The target is the IrrE N-terminal-like domain-containing protein from Clostridium, or possibly one domain of it.

Target sequence: MNKYEKLISEAQKQRIEVIEINLGTDKPCGKCIDNMIFINSRINIKDKYCILAEELGHYHLTVGNITNQSKIENRKQECIARRWSNRKLVRILDIIRAHEAGTRNRYELAEFIGVSESFLDECINYYKAKYGTCFTIDNYTVYFEPTLGIVKMF

Starting minibinder: MSPREFFDRILREHKPRIKEATFQFKVKGPGYTLNAYYDEKSNSLKAYVKYAGSDEEELIAEEKNYRQ

Backbone model:
Amino acid sequence: MNKYEKLISEAQKQRIEVIEINLGTDKPCGKCIDNMIFINSRINIKDKYCILAEELGHYHLTVGNITNQSKIENRKQECIARRWSNRKLVRILDIIRAHEAGTRNRYELAEFIGVSESFLDECINYYKAKYGTCFTIDNYTVYFEPTLGIVKMF
Amino acid sequence: MSPREFFDRILREHKPRIKEATFQFKVKGPGYTLNAYYDEKSNSLKAYVKYAGSDEEELIAEEKNYRQ
């Protein structure tokens, strides 16, 4: 079962129905209406994975009351949902796990995690905005500036 | 900043605790990856650069007598 299918299974356990349908464009897009998530069937699996996570972010914002929805502009809601997808699909520990598995460049890292390089770059920018230059956990320091780096200490 | 200058900065920040390090400079000009490894036989931290399009790493620094 690939990561996309596992994420669909997670959604189904929450009573969320995921529907792949031709949305008339080649662009990565989806829609969340009530407990239904529509994913553009014309896009590749990595893009479907990222879009499903973003639509799950919208679901949780709407149903889970992540923020006060009556006071949030649509642009802010999209930003919050996108940031939710960033931290959902690429955790700091996932970056560390990829390094321990032997990945040594941006392409290998993105392939290991199962996201596009552009999505990974967005996640790095999210963590840079959140934590600044670096973040330390256990014997690892993960750098977000000037570039993605991992320092493993004794 | 050159790869050597960057390595010296990281070394100052974490010396003598670095066991491994990888930095993935995506692009400005030819991209490169900076990798550093502790080599137990020589008791040194060795830093390498691999430029985009190259199959080989270039040794750029060696910090000898690194651990007690």
């Amino acid at each position: 079962m690939n990561k996309y299918e596992k994420l669909i299974s997670e959604a189904q356990k929450q009573r969320i129905e995921v529907i792949e349908i031709n949305l008339g464009t080649d662009k990565p897009c989806g829609k969340c209406i009530d407990n239904m998530i529509f994913i553009n069937s014309r896009i590749n699996i990595k893009d479907k994975y990222c879009i499903l996570a973003e639509e799950l972010g919208h679901y949780h914002l709407t149903v889970g009351n992540i923020t006060n929805q009556s006071k949030i502009e649509n642009r802010k809601q999209e930003c919050i949902a996108r940031r939710w997808s960033n931290r959902k699909l690429v955790r700091i520990l996932d970056i560390i796990r990829a390094h321990e598995a032997g990945t040594r460049n941006r392409y290998e890292l993105a392939e290991f995690i199962g996201v596009s390089e552009s999505f990974l770059d967005e996640c790095i920018n999210y963590y840079k905005a959140k934590y600044g230059t670096c973040f330390t956990i256990d014997n690892y320091t993960v750098y977000f500036e000037p570039t993605l780096g991992i320092v493993k200490m004794f | 900043m050159s790869p050597r200058e960057f390595f010296d900065r990281i070394l100052r920040e974490h010396k003598p605790r670095i066991k491994e390090a990888t930095f993935q400079f995506k692009v400005k000009g030819p991209g490169y990856t900076l990798n550093a490894y502790y080599d137990e036989k020589s008791n040194s931290l060795k830093a390498y650069v691999k430029y985009a399009g190259s199959d080989e790493e270039e040794l750029i620094a060696e910090e000898k007598n690194y651990r007690q």

All structures and outcomes here are model predictions, and none has been checked by experiment.

## Round 1: I18→W

The I18→W variant's predicted affinity for the target drops sharply. In the starting design, binder I18 sits in the loop before the first strand and rests against target V151. The variant cannot be placed on the target with confidence, so its contacts are unknown. Tryptophan may be too bulky for a spot that suits a compact aliphatic group. The starting design remains the baseline.

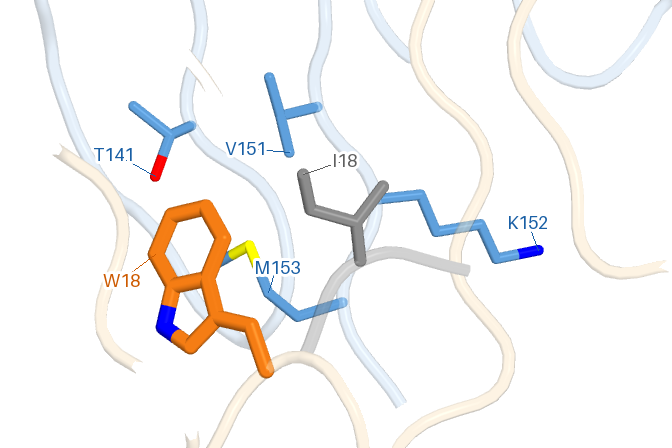
I18→W overlaid on the earlier pose near target V151, K152 and M153, with the old side chain gray, the new one orange and target residues blue. These views use one predicted model apiece and draw its polar contacts as dashes; the discussion ignores those that don't recur across predictions.

## Round 2: A21→L and A52→D

A21→L with A52→D: a much worse binder, by prediction. Binder A21, in the first strand, touches target V151, while A52 lies in a loop with no lasting target contact. No reliable complex emerges. The larger side chain at the interface or the new charge in the loop could be responsible, and this pair cannot separate them. Neither is kept.

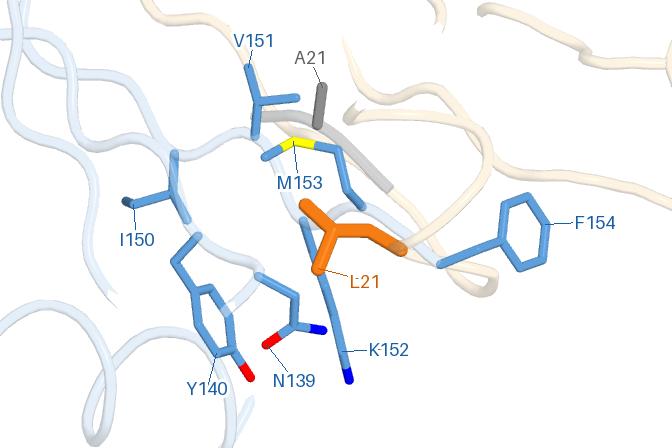
A21→L overlaid on the earlier pose, with target residues including I150, V151 and K152.

## Round 3: E13→L and A21→L

Grafting E13→L and A21→L onto the baseline improves its modelled grip on the target. Binder position 13, in the first helix, only grazes target Y143 before and after. L21 meets target V151 as alanine did, plausibly covering more of that nonpolar side chain. The gain comes even though binder H14 stops packing against target T141, Y143 and V151.

Neither mutation can be credited alone, but leucine evidently can fit at 21, which casts suspicion on A52→D in round 2. Both mutations enter the baseline.

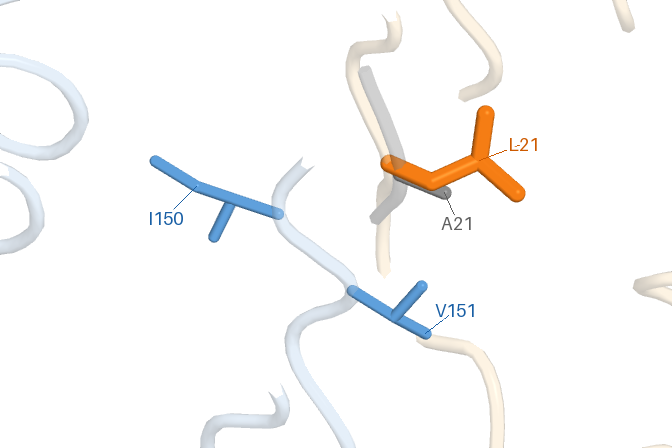
A21→L beside target I150 and V151.

## Round 4: Q24→F and A36→G

Compared with the baseline, Q24→F with A36→G is predicted to reduce affinity greatly. Binder Q24, in the first strand, lies against target R104 and N105 and hydrogen-bonds with R106, T147 and L148, largely through its backbone. A36, in the second strand, makes no regular target contact. The variant has no dependable pose. Phenylalanine gives up glutamine's side-chain hydrogen bonding, and glycine tends to destabilize strands, so either could contribute. The baseline stands.

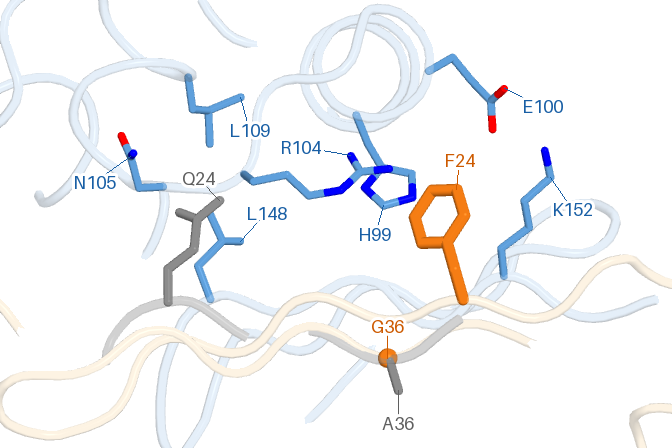
Q24→F and A36→G overlaid on the earlier pose, with target residues including R104, N105, L109 and L148.

## Round 5: Q24→F and A52→D

Put simply, Q24→F with A52→D is expected to make this binder stick far less tightly. Again there is no trustworthy pose to show what replaces the polar contacts of binder Q24. Loop position 52 has no stable target contact in the baseline, yet both variants carrying aspartate there have fared badly, perhaps through an effect on the binder's own fold. Both mutations are dropped.

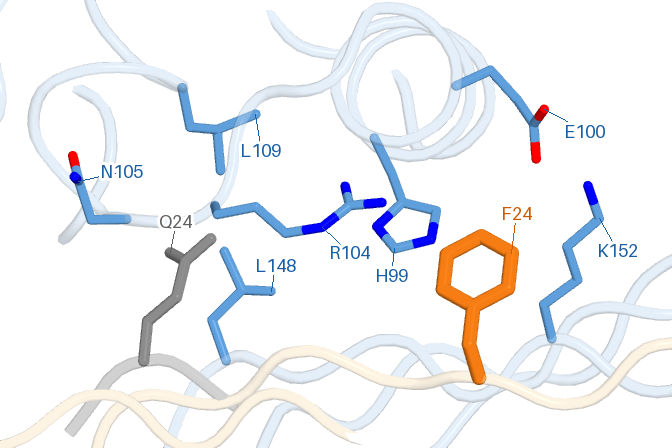
Q24→F overlaid on the earlier pose near target R104, N105, L109 and L148.

## Round 6: Q24→F and L45→I

The computed affinity of the variant with Q24→F and L45→I falls steeply. Binder L45 is in the third strand, with no sustained target contact, and isoleucine is a conservative replacement. The model finds no convincing complex. Q24→F is the common thread in the recent losses, though it has always come with a partner. The baseline is unchanged.

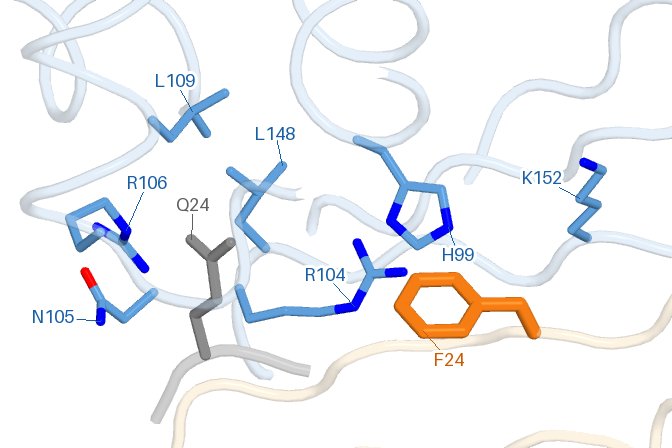
Q24→F overlaid on the earlier pose among target N105, R106, L109 and L148.

## Round 7: R9→E and Q24→F

R9→E with Q24→F: a better predicted binder. Binder F24 keeps the backbone hydrogen bonds to target T147 and L148 and the packing against R104 and N105. It loses the hydrogen bonds to R106, but now presses against that residue, L109 and L148. An aromatic ring suits these leucines and the aliphatic part of arginine. Elsewhere, binder K26 loses a salt bridge to target E117.

Binder position 9, in the first helix, has no steady target contact with either charge. The contacts do not explain why F24 works with this partner and not the earlier ones. The pair is carried forward together.

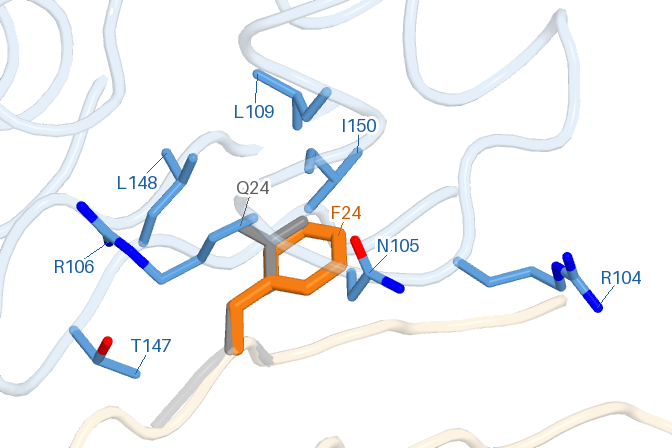
Q24→F with target R104, N105, R106, L109, T147 and L148.

## Round 8: R17→E and L21→D

Grafting R17→E and L21→D onto the baseline greatly loosens its predicted grip. In the baseline, binder loop residue R17 leans on target M153 and shares a backbone hydrogen bond with F154, while L21 covers target V151. The variant yields no credible pose. Burying aspartate against a valine would be costly, although the charge reversal at 17 may also matter. Neither is retained.

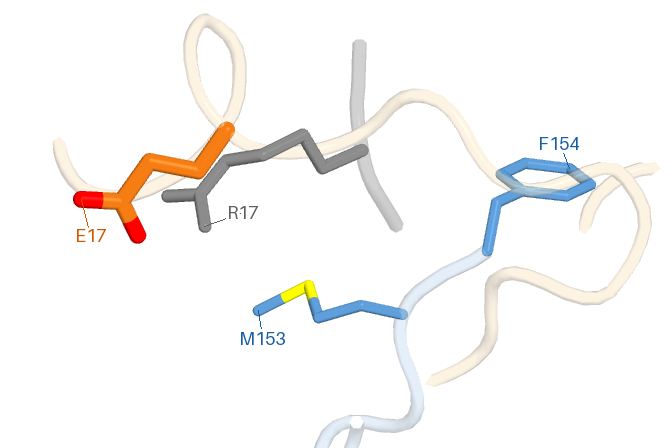
R17→E overlaid on the earlier pose beside target M153 and F154.

## Round 9: L45→I

L45→I, compared with the baseline, is predicted to enhance affinity. Neither side chain at this binder position makes lasting contact with the target, so the interface offers no explanation. Beta-branched isoleucine favors strands and may steady the binder's sheet. Since it accompanied a large loss in round 6, any benefit seems to depend on the surrounding sequence. I45 joins the baseline.

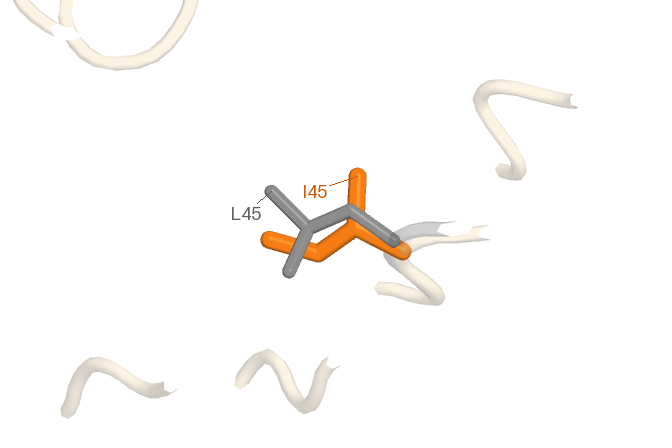
L45→I, with no target residue close enough to be drawn.

## Round 10: F23→A and F24→R

Put simply, F23→A with F24→R makes the modelled binder stick less tightly. Binder F23, in the first strand, spans target Y143, T147, G149 and V151, whereas alanine only brushes the T147–G149 stretch. R24 keeps the backbone bonds and adds hydrogen bonds to target H99, T103, N105 and R106, but no longer packs against R106 or L148. Binder L21 also loses touch with target V151.

The new polar bonds, and added packing from binder M1 and F6, apparently do not make up for the lost aromatic surface. The cost cannot be divided between the mutations, and both phenylalanines stay.

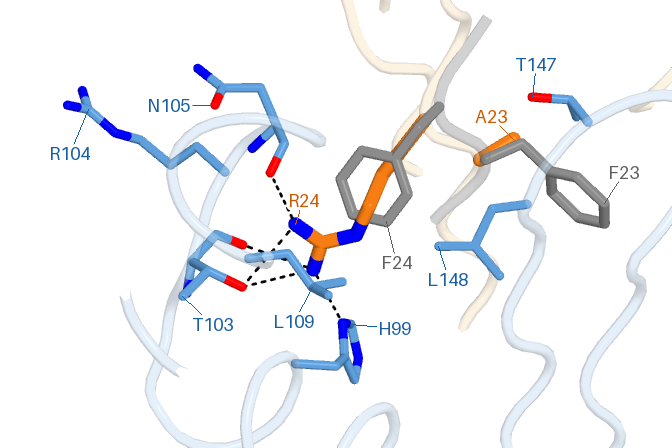
F24→R and F23→A with target residues including H99, T103, N105, T147 and L148.

## Round 11: K19→F and L21→I

With K19→F and L21→I, the variant's predicted affinity decreases. Binder K19, early in the first strand, forms a backbone hydrogen bond with target K152 and lies against F154. F19 removes the like-charge pairing with K152, but loses both contacts and settles on target M153 instead. I21 still touches target V151. Frayed strand pairing is a plausible cause, though isoleucine's different shape may contribute. The baseline keeps K19 and L21.

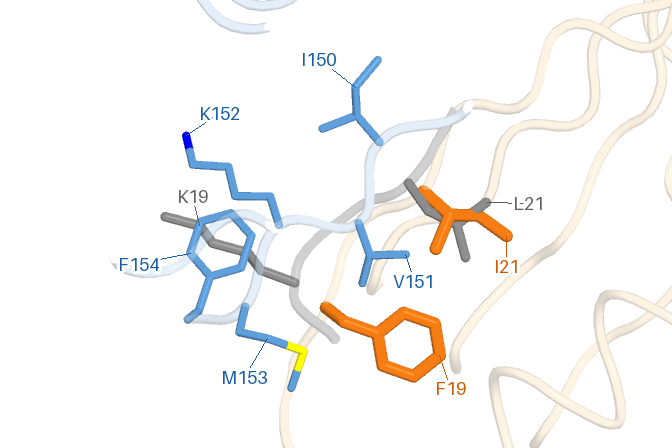
K19→F and L21→I along target I150, V151, K152, M153 and F154.

## Round 12: P30→I

P30→I: a better binder in the model. Binder position 30, in the second strand, has no consistent target contact before or after. Replacing proline restores a backbone NH and may make the strand more regular. Elsewhere, binder T22 gains packing against target H99, while binder K26 loses both its unfavorable proximity to target R106 and a salt bridge to D121. The benefit is probably indirect, and I30 is carried forward.

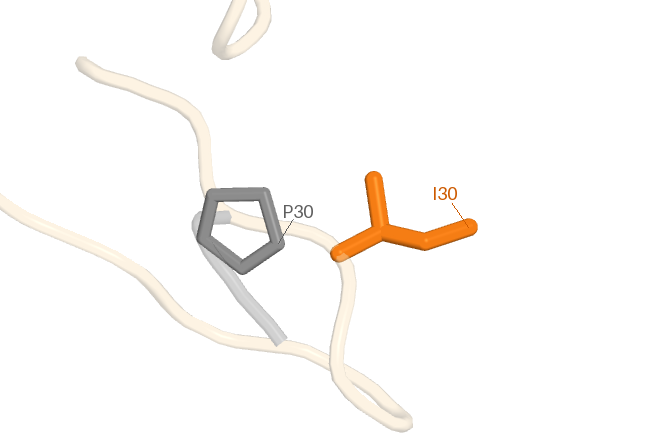
P30→I with the old binder overlaid on the new pose and no target residue near enough to draw.

## Round 13: P3→F and K28→E

Grafting P3→F and K28→E onto the baseline leaves its computed grip about the same. Binder position 3 is in the first helix and 28 is in a loop, and neither engages the target in either form. Binder T22 loses its contact with target H99 at no evident cost. Neither mutation is adopted.

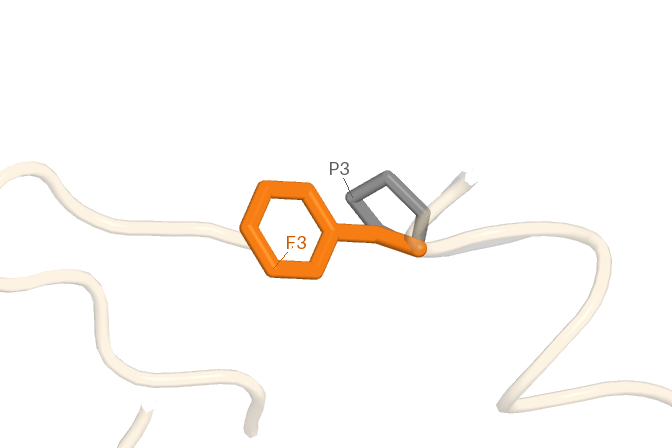
P3→F, with no target residue close enough to be shown.

## Round 14: N43→D

Relative to the baseline, N43→D is predicted to roughly preserve affinity. This position in the binder's third strand has no persistent target contact as either residue. Aspartate is close to asparagine in shape, and its charge seems to matter little here. The baseline retains N43.

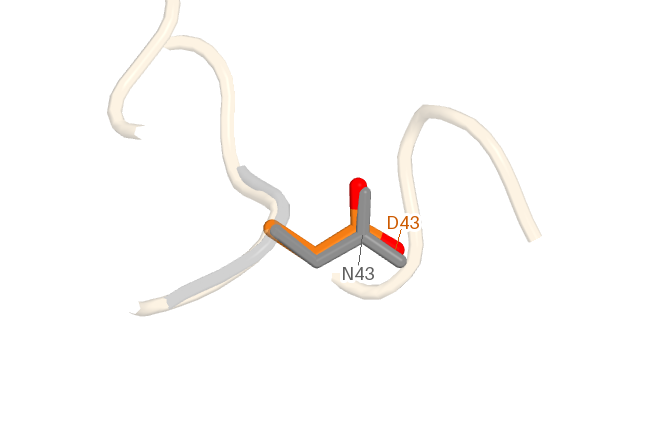
N43→D, with no target residue within drawing range.

## Round 15: T22→I and R67→G

Put simply, T22→I with R67→G is expected to make this binder stick less tightly. Binder I22, in the first strand, keeps threonine's contact with target H99 and its backbone bond to I150, and adds packing against I150. Binder H14 also regains contact with target T141, Y143 and V151. Near the binder's C-terminus, however, glycine removes the side chain that R67 laid against target F154. That loss, or the added flexibility, may outweigh the gains, but neither mutation is tested alone. Both are left out.

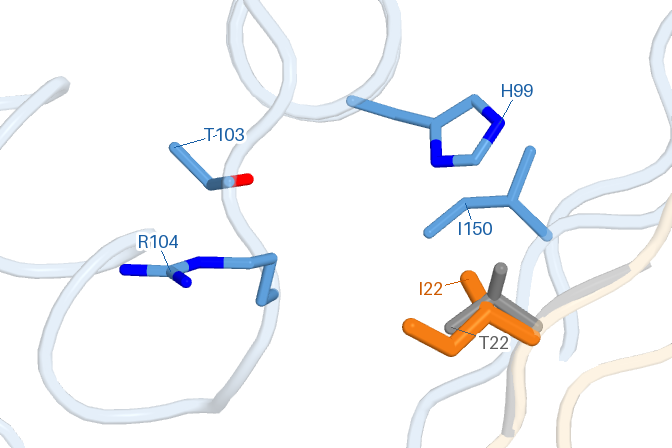
T22→I beside target H99, T103, R104 and I150.

## Round 16: P16→A

The P16→A variant's predicted affinity is essentially maintained. This binder loop position only skims target F154 as proline or alanine. Binder H14 trades contact with target M153 for T141, and binder T22 lets go of target H99, with little net effect. The baseline keeps P16.

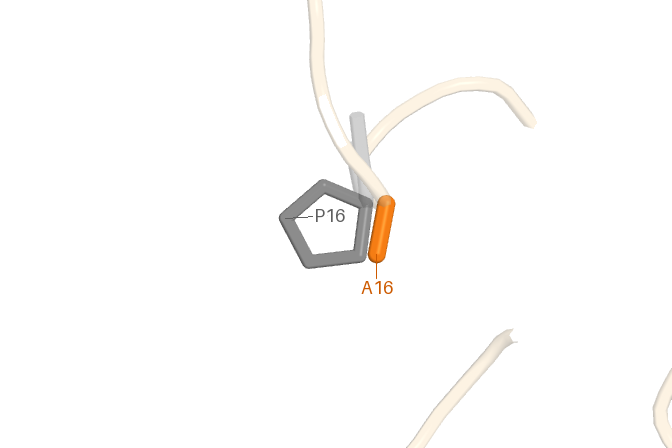
P16→A, with no target residue near enough to appear.

## What the target wants

The best design is the round 12 baseline, carrying R9→E, E13→L, A21→L, Q24→F, P30→I and L45→I. It is predicted to bind far better than the start, with a confidently modelled interface.

Final sequence: MSPREFFDEILRLHKPRIKELTFFFKVKGIGYTLNAYYDEKSNSIKAYVKYAGSDEEELIAEEKNYRQ

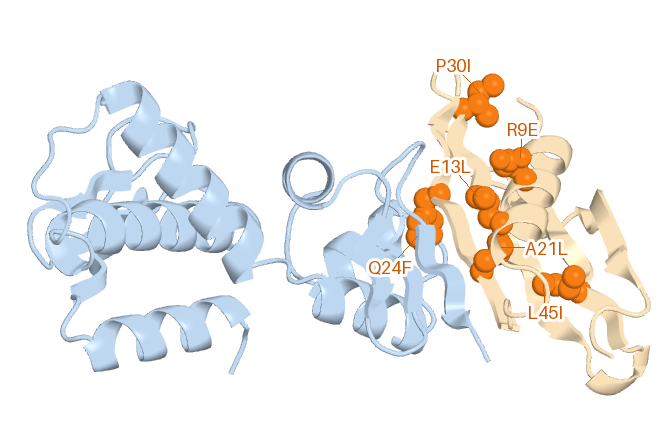
The whole final complex, with the target pale blue, the binder pale orange and side chains that differ from the start as orange spheres.

The predictions favor a binder strand that pairs with the target's L148–F154 stretch, through backbone hydrogen bonds from binder R17, K19, E20, T22 and F24. Around it they favor nonpolar side chains: compact I18 and L21 against target V151, aromatic F23 across target Y143, T147, G149 and V151, and F24 against target N105, R106, L109 and L148. The last is favorable only in designs that also carry E9.

Binder F6, I10, H14 and F25 cover the target's Y143–T147 region, and binder K19, Y38 and R67 surround target F154. Away from the interface, the predictions favor strand-friendly isoleucine at binder positions 30 and 45.

They disfavor tryptophan at binder position 18. On weaker evidence from paired mutations, they also disfavor aspartate at 21 or 52, glutamate at 17, phenylalanine at 19, glycine at 36 or 67, and replacing the aromatic pair at 23 and 24. Extra hydrogen bonds or packing do not guarantee a predicted gain, and a mutation that fares badly with one partner can do well with another.